Student: A tyrosine in a loop of the target, a bacterial Archease domain-containing protein, sits against two leucines of this 94-residue minibinder.

The target sequence is: MNQPTTHVSQTETAQVRWEHFPHQADMGVRGIGPTKEAAFEQAAMALTAVITNPESVRPVEAVSITCDAPDDELLLVDWLNALVYEMATRNMLFGRFAVQIHDHRLQATAWGEPVDVARHQPAVEVKGATYTALSVKEEQEPEGCWIAQCVVDV

The starting binder, our first template, is: RDISFEFEYEEDEDGNGTVTVTITVDGRTFEFDFELGPDIPPWKRRLFRDAGNEEPLEELAKYFEERAEEFLDENDSIEDAMEEIYEYLDELFQ

Co-folded model of the target and the binder:
């Protein structure tokens, strides 16, 4: 009996996921989705997942974020570093994201809550997103798959 | 081509930050100074200032070295390529 990959969404509903990948003493974060925006949202989920279980973060407070960069890759670094900054200065974690991108200008909302040490059990503090292994690409296989990734410093 | 980028960050006594970018292309050297603007997002300023070692700036230099062929191939002259790179860097440091 195989352990099922249970994507019960068999419709045209977009498939999204996040991954980590190893990079020496640091952590790679990767977002995957059917649009660039979805991949950026999932990269942010991967960022939170370095710190805590994203499912433990309740979406009770919204923070607006705007980023502007000369290309998609530098925009991703800005996006993740804006999140790192907001987490640090507000003492918050975020677990839900909505991203819109037009001409390398990002407008987003991040939802989360103040850190609750007992419930979130934060594993590490992320110091920042870096330019290492940085990539934002649309893959042709599978069709309509965007991948956004970089290494974050822990 | 023989292309390198070097990024260097300095602060003055008042906390004003400057990034100096030195670009070498086939033995010719170009140097640009960028003041971090008053509206620069705080996380960008911290990224450049809090690099207690220069490792993040070295990673940025490698990123641009890998892209430099595109700028040079897409332009008729090195001077035009440097102008395009300048505009790109200016957006980055705003």
């Amino acid at each position: 009996m195989n352990q099922p990959t249970t994507h019960v969404s068999q419709t045209e509903t977009a498939q999204v996921r996040w991954e980590h990948f190893p990079h020496q003493a640091d952590m790679g974060v990767r977002g995957i989705g059917p649009t660039k925006e979805a991949a950026f949202e999932q990269a942010a989920m991967a960022l939170t997942a370095v710190i805590t279980n994203p499912e433990s973060v309740r979406p009770v407070e919204a923070v607006s974020i705007t980023c502007d960069a000369p290309d998609d890759e530098l925009l991703l670094v800005d996006w993740l570093n804006a999140l790192v900054y907001e987490m640090a200065t507000r003492n918050m974690l975020f677990g839900r994201f909505a991203v819109q991108i037009h001409d390398h200008r990002l407008q987003a909302t991040a939802w989360g809550e103040p850190v609750d040490v007992a419930r979130h059990q934060p594993a590490v503090e992320v110091k920042g997103a870096t330019y290492t292994a940085l990539s934002v690409k649309e893959e042709q296989e599978p069709e309509g798959c965007w991948i956004a990734q970089c290494v974050v410093d822990v | 081509r023989d292309i390198s980028f070097e990024f260097e960050y300095e602060e003055d006594e008042d906390g004003n930050g400057t990034v100096t970018v030195t670009i070498t292309v086939d033995g010719r050297t170009f140097e640009f100074d960028f003041e971090l603007g008053p509206d620069i997002p705080p996380w960008k300023r911290r990224l450049f200032r809090d690099a207690g070692n220069e490792e993040p700036l070295e990673e940025l230099a490698k990123y641009f070295e890998e892209r430099a062929e595109e700028f040079l191939d897409e332009n008729d002259s090195i001077e035009d390529a440097m102008e395009e790179i300048y505009e790109y860097l200016d957006e980055l440091f705003q």

Tutor: That is target Y131, met by binder L47 and L60. The site also includes an acidic helix and the loop carrying P70 and D71. Every structure and binding outcome here is predicted, not measured.

Student: Binder K44, in helix 1, only grazes target D68 and D78. Does K44T retain, exceed or fall short of the template's binding?

Tutor: It is predicted to fall far short, so K44 stays. The mutant cannot be placed on the target with confidence. A long, positive side chain may suit those aspartates better than a short, neutral one, though such light contact hardly explains so large a loss.

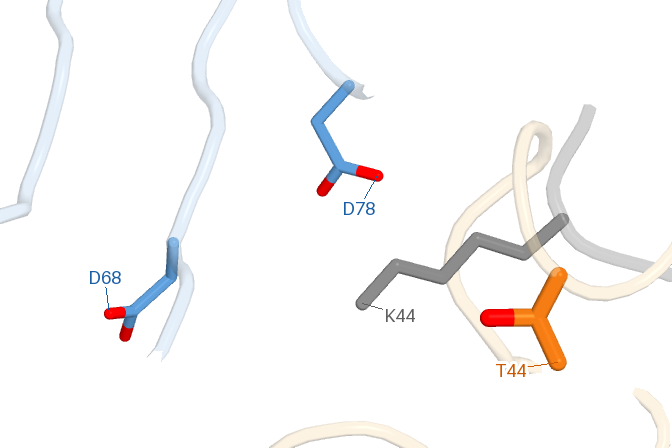
K44T near target D68 and D78, with the mutant laid onto the template's pose, the old side chain gray, the new one orange and target residues blue. Throughout, dashed lines are the polar contacts of just the one model drawn; the discussion ignores those that don't recur across predictions.

Student: Binder R67, in helix 2, brushes target D71. True or false: R67N would cost some binding.

Tutor: False; predicted binding is retained. Asparagine makes no lasting target contact, suggesting that the light touch contributes little. The template keeps R67.

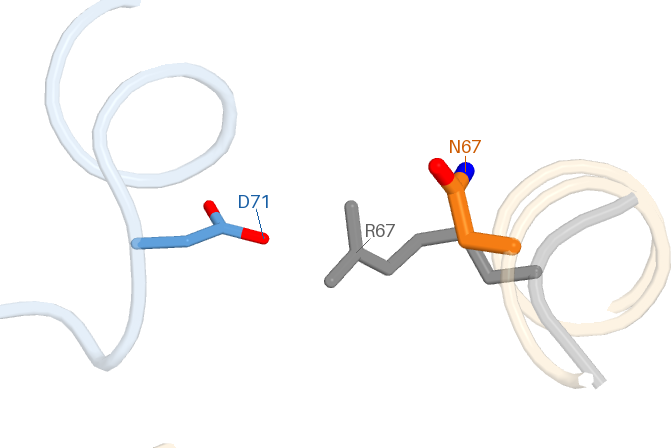
R67N beside target D71.

Student: Binder E91, in helix 3, rests against target P70. Before I order E91Q, does it hurt binding?

Tutor: No, it is essentially neutral in the prediction and is not adopted. Glutamine also rests on P70, so removing the negative charge alone seems to achieve little.

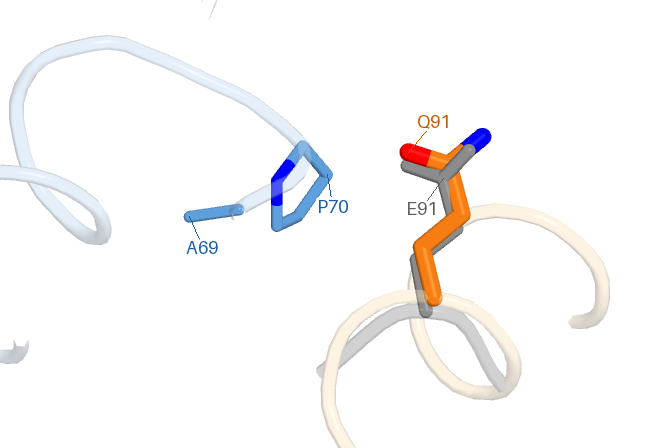
E91Q with target A69 and P70.

Student: Starting from that same glutamate against P70, how does E91R compare with the template?

Tutor: It exceeds the template's predicted binding and takes its place. Arginine forms a salt bridge with target D68, hydrogen-bonds to the backbones of A69 and D103, and lies against A69 and P70. Its reach and positive charge probably supply what glutamine cannot, despite the like charge of target R105 nearby.

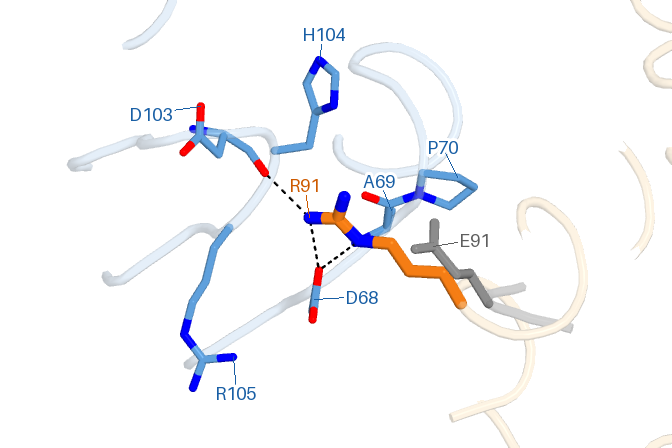
E91R among target D68, A69, P70, D103, H104 and R105.

Student: Binder E6, in strand 1, has no stable contact with the target. True or false: E6D would weaken binding.

Tutor: False; modelled binding holds. Aspartate makes no stable contact either, which likely explains why shortening the side chain matters little. E6 stays.

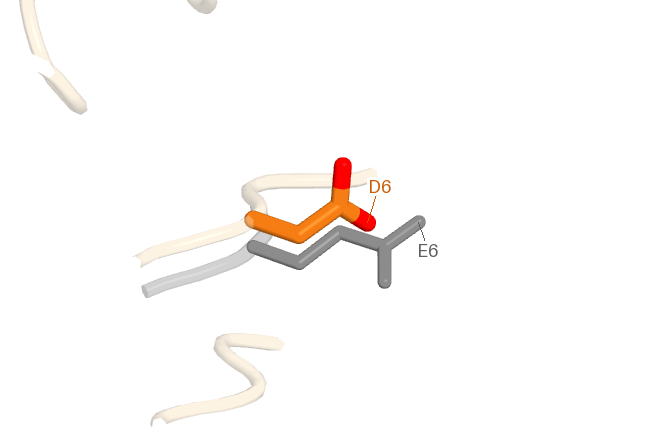
E6D, with no target residue close enough to draw.

Student: Binder L60, in helix 2, leans on target Y131. Would ordering L60Q mean giving up binding?

Tutor: No, it is predicted to be about neutral, and L60 stays. Glutamine lies against Y131 and T132. Binder E59 trades Y131 for T132 and a hydrogen bond to target H23, binder F64 meets Y131, and binder R91 loses its bond to the D103 backbone. These shifts may cancel out.

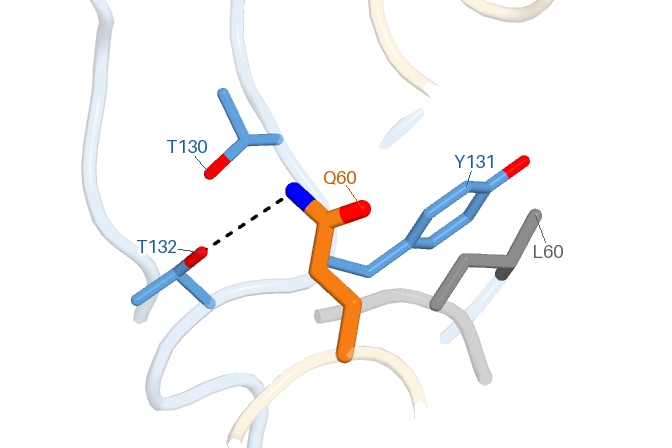
L60Q with target T130, Y131 and T132, the old binder laid onto the new pose.

Student: Binder Y88, in helix 3, touches target P70 and D71 and hydrogen-bonds to D71. Does Y88F match, beat or trail the template?

Tutor: It matches it in predicted binding, so Y88 remains. Phenylalanine loses the hydrogen bond but touches P70, D71 and L74, while a salt bridge from binder R67 to target E73 disappears. The hydroxyl looks dispensable, perhaps offset by the added nonpolar contact.

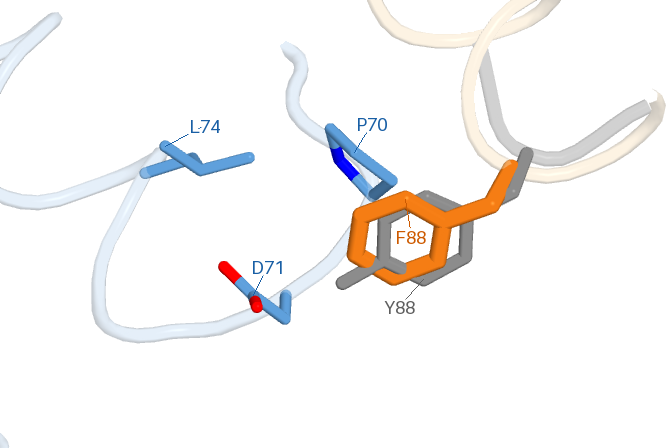
Y88F with target P70, D71 and L74.

Student: Binder T29, in strand 3, makes no consistent target contact. True or false: T29V would sacrifice some binding.

Tutor: False; computed binding is about the same. Valine swaps a hydroxyl for a methyl, apparently too far from the interface to matter. We keep T29.

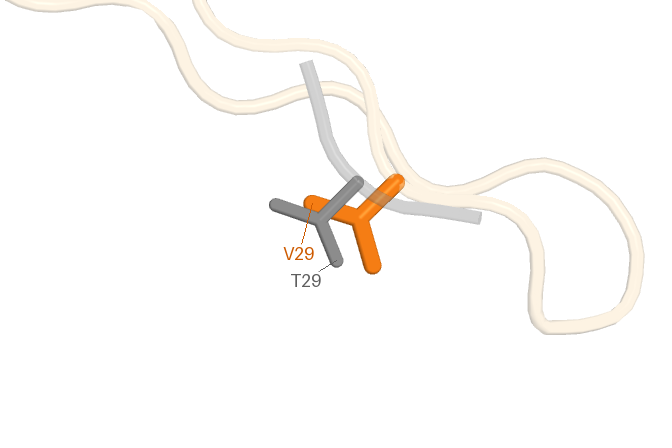
T29V, with no target residue within drawing range.

Student: Binder P56, in helix 2, just skims target Y131. Before P56E goes on the order sheet, does it hurt?

Tutor: No, it is predicted to help, and it joins the template. The contacts don't clearly explain why, since glutamate sits near the like charge of target D153. Binder W43 gains a hydrogen bond to target D78, while binder K44 and R67 lose salt bridges to D78 and E73, respectively.

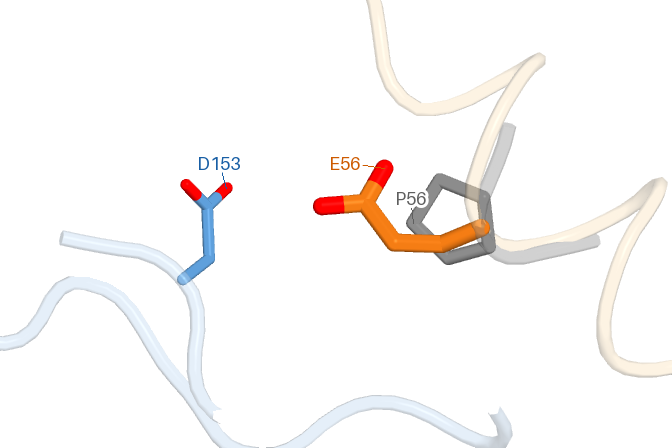
P56E near target D153.

Student: Binder Y63, in helix 2, hydrogen-bonds to target D71 and lies against E73, L74 and L134. Does Y63H retain, exceed or fall short of the template's binding?

Tutor: It exceeds it in the prediction and is carried forward. Histidine keeps the D71 bond and the E73 and L74 contacts but lets go of L134. Binder K44 regains its bridge to D78, and binder L47 meets Y131. Binder W43 picks up target V77 while losing A82, Y85 and its D78 hydrogen bond. The smaller ring may let the binder settle more favorably.

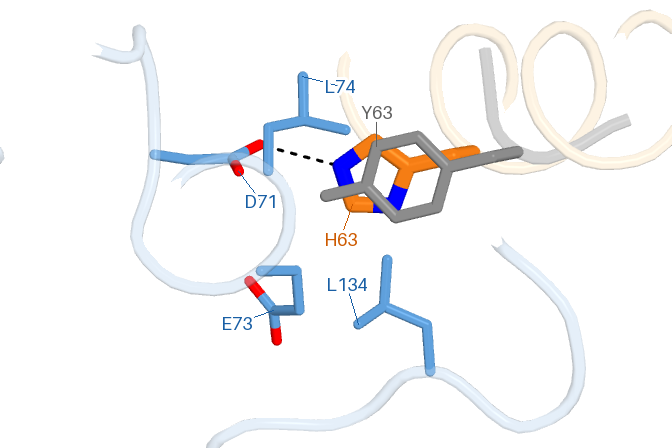
Y63H with target D71, E73, L74 and L134.

Student: Binder R67 now forms a salt bridge with target D71. True or false: R67K would cost binding.

Tutor: False; binding is expected to hold. Lysine keeps the charge but scarcely reaches D71, so the bridge seems nonessential, in keeping with R67N. Arginine stays.

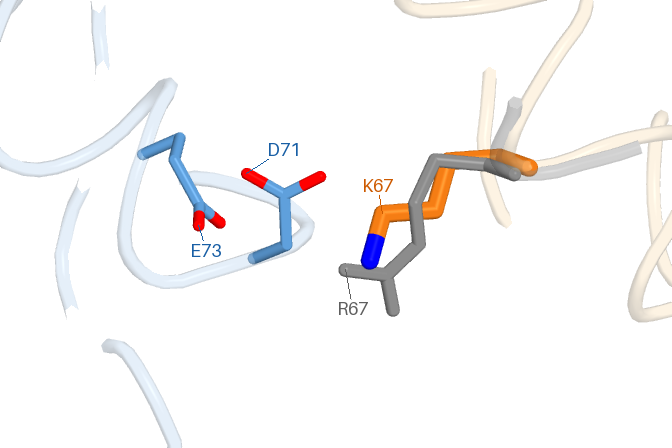
R67K with target D71 and E73.

Student: Binder R28, in strand 3, has no regular partner on the target. Is there any harm in ordering R28E?

Tutor: No, the predicted effect is essentially neutral, and R28 stays. Glutamate finds no partner either, which is probably why even a charge reversal is tolerated.

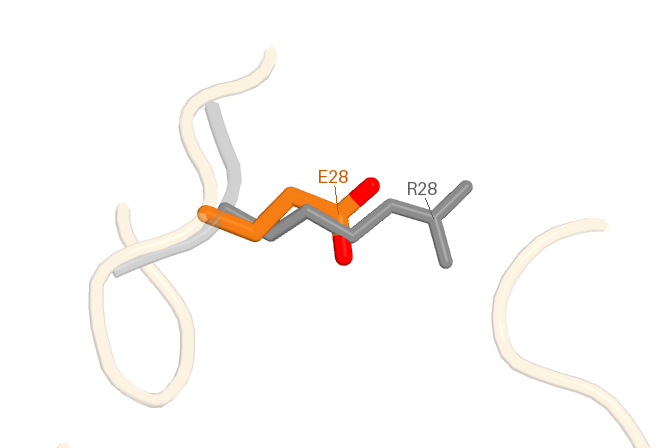
R28E, with no target residue near enough to show.

Student: Back at binder L60, still against target Y131, does L60K bind better, worse or about the same?

Tutor: About the same, as modelled, so leucine remains. Lysine also lies on Y131, plausibly through its hydrocarbon stem. Binder W43 leaves V77 and recovers A82, Y85 and its D78 hydrogen bond, while binder K44 loses its D78 bridge and L47 loses Y131. The two arrangements may be comparable.

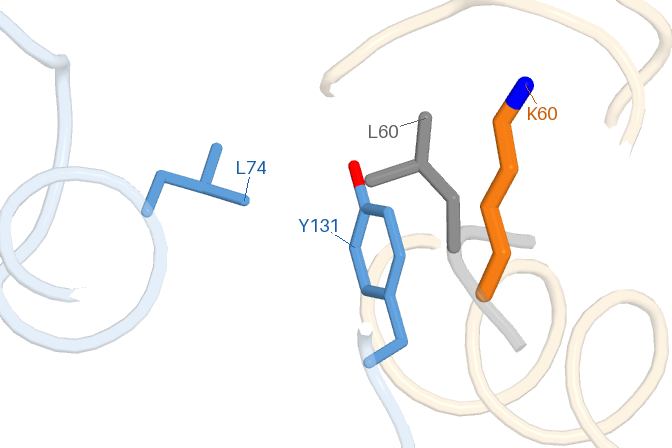
L60K with target L74 and Y131.

Student: Binder L92, in helix 3, sits against target P70. True or false: L92F would lose some binding.

Tutor: False; it gains predicted binding and becomes the template. Phenylalanine keeps P70 and also reaches target L74. The larger ring probably covers this nonpolar patch more fully.

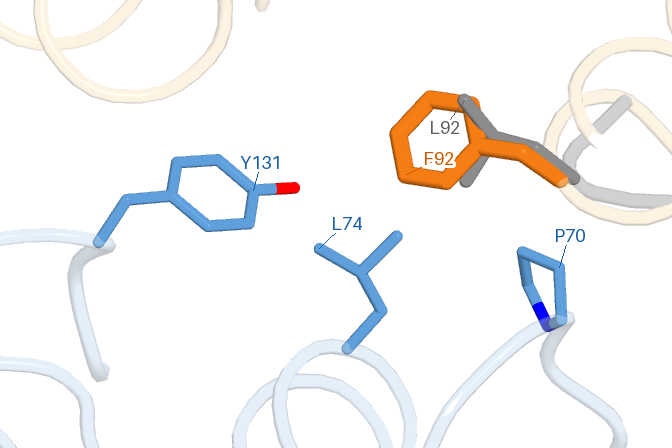
L92F with target P70, L74 and Y131.

Student: Binder Y88 still touches target P70 and D71, with its hydrogen bond to D71. Before I order Y88K, does binding suffer?

Tutor: No, it is computed to be roughly unchanged, and we keep Y88. Lysine holds only the P70 contact, while binder F64 now touches target L74. Even the ring seems replaceable, perhaps because F64 and F92 cover the neighboring surface.

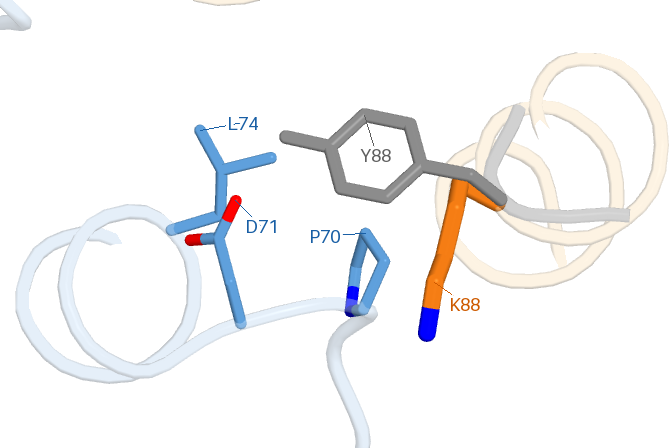
Y88K with target P70, D71 and L74.

Student: Binder E56 now rests on target T130 and hydrogen-bonds to the Y131 backbone. Does E56Q retain, exceed or fall short of the template's binding?

Tutor: It is predicted to retain it, so E56 stays. Glutamine keeps both contacts and adds a hydrogen bond to target T132. This suggests that polar reach matters more here than negative charge.

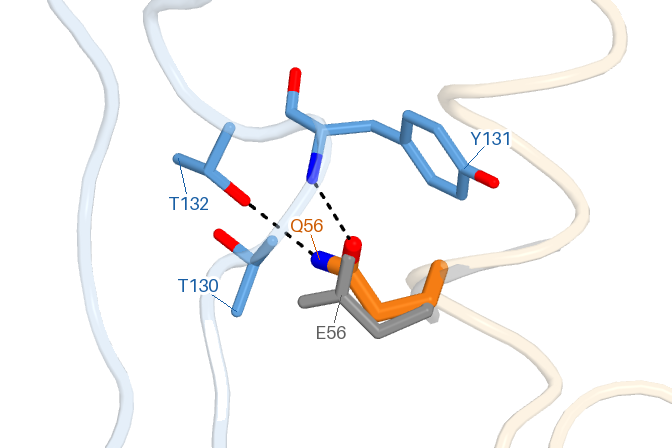
E56Q with target T130, Y131 and T132.

Student: Which design comes out best overall?

Tutor: The one carrying P56E/Y63H/E91R/L92F. It is predicted to bind far better than the start, with a confidently modelled interface.

Its sequence is: RDISFEFEYEEDEDGNGTVTVTITVDGRTFEFDFELGPDIPPWKRRLFRDAGNEEELEELAKHFEERAEEFLDENDSIEDAMEEIYEYLDRFFQ

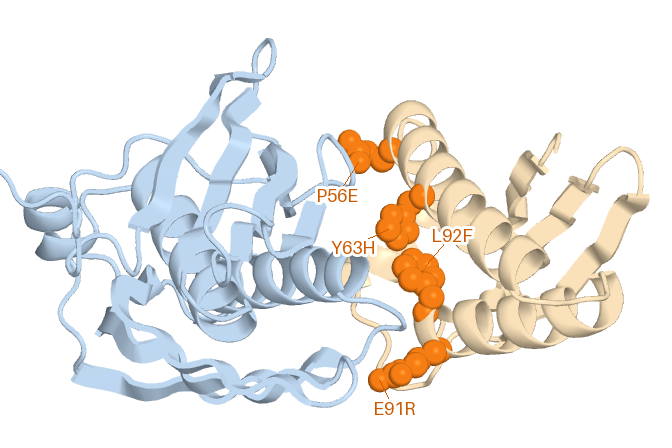
The final complex, with the target pale blue, the binder pale orange and side chains that differ from the start as orange spheres.

Student: So what does this target want from a binder?

Tutor: The predictions favor long, positive side chains facing its aspartates: binder K44 at target D78, and binder R91 at D68, where it also reaches the loop backbones. They favor histidine over tyrosine at binder position 63, bonding to target D71, and phenylalanine over leucine at 92, spanning target P70 and L74.

Around target Y131, they favor glutamate or glutamine at binder position 56 to meet the backbone. Binder W43, L47, E59 and L60 surround that tyrosine, and binder P42 rests on target Y85. Of those five, only position 60 is varied, and it accepts glutamine or lysine. Positions 67 and 88 also tolerate the substitutions tried, and the strand changes bring no predicted gain.

The main thing to avoid is trading the lysine at 44 for a short, neutral threonine. Proline at 56 and glutamate or glutamine at 91 also leave predicted binding unclaimed.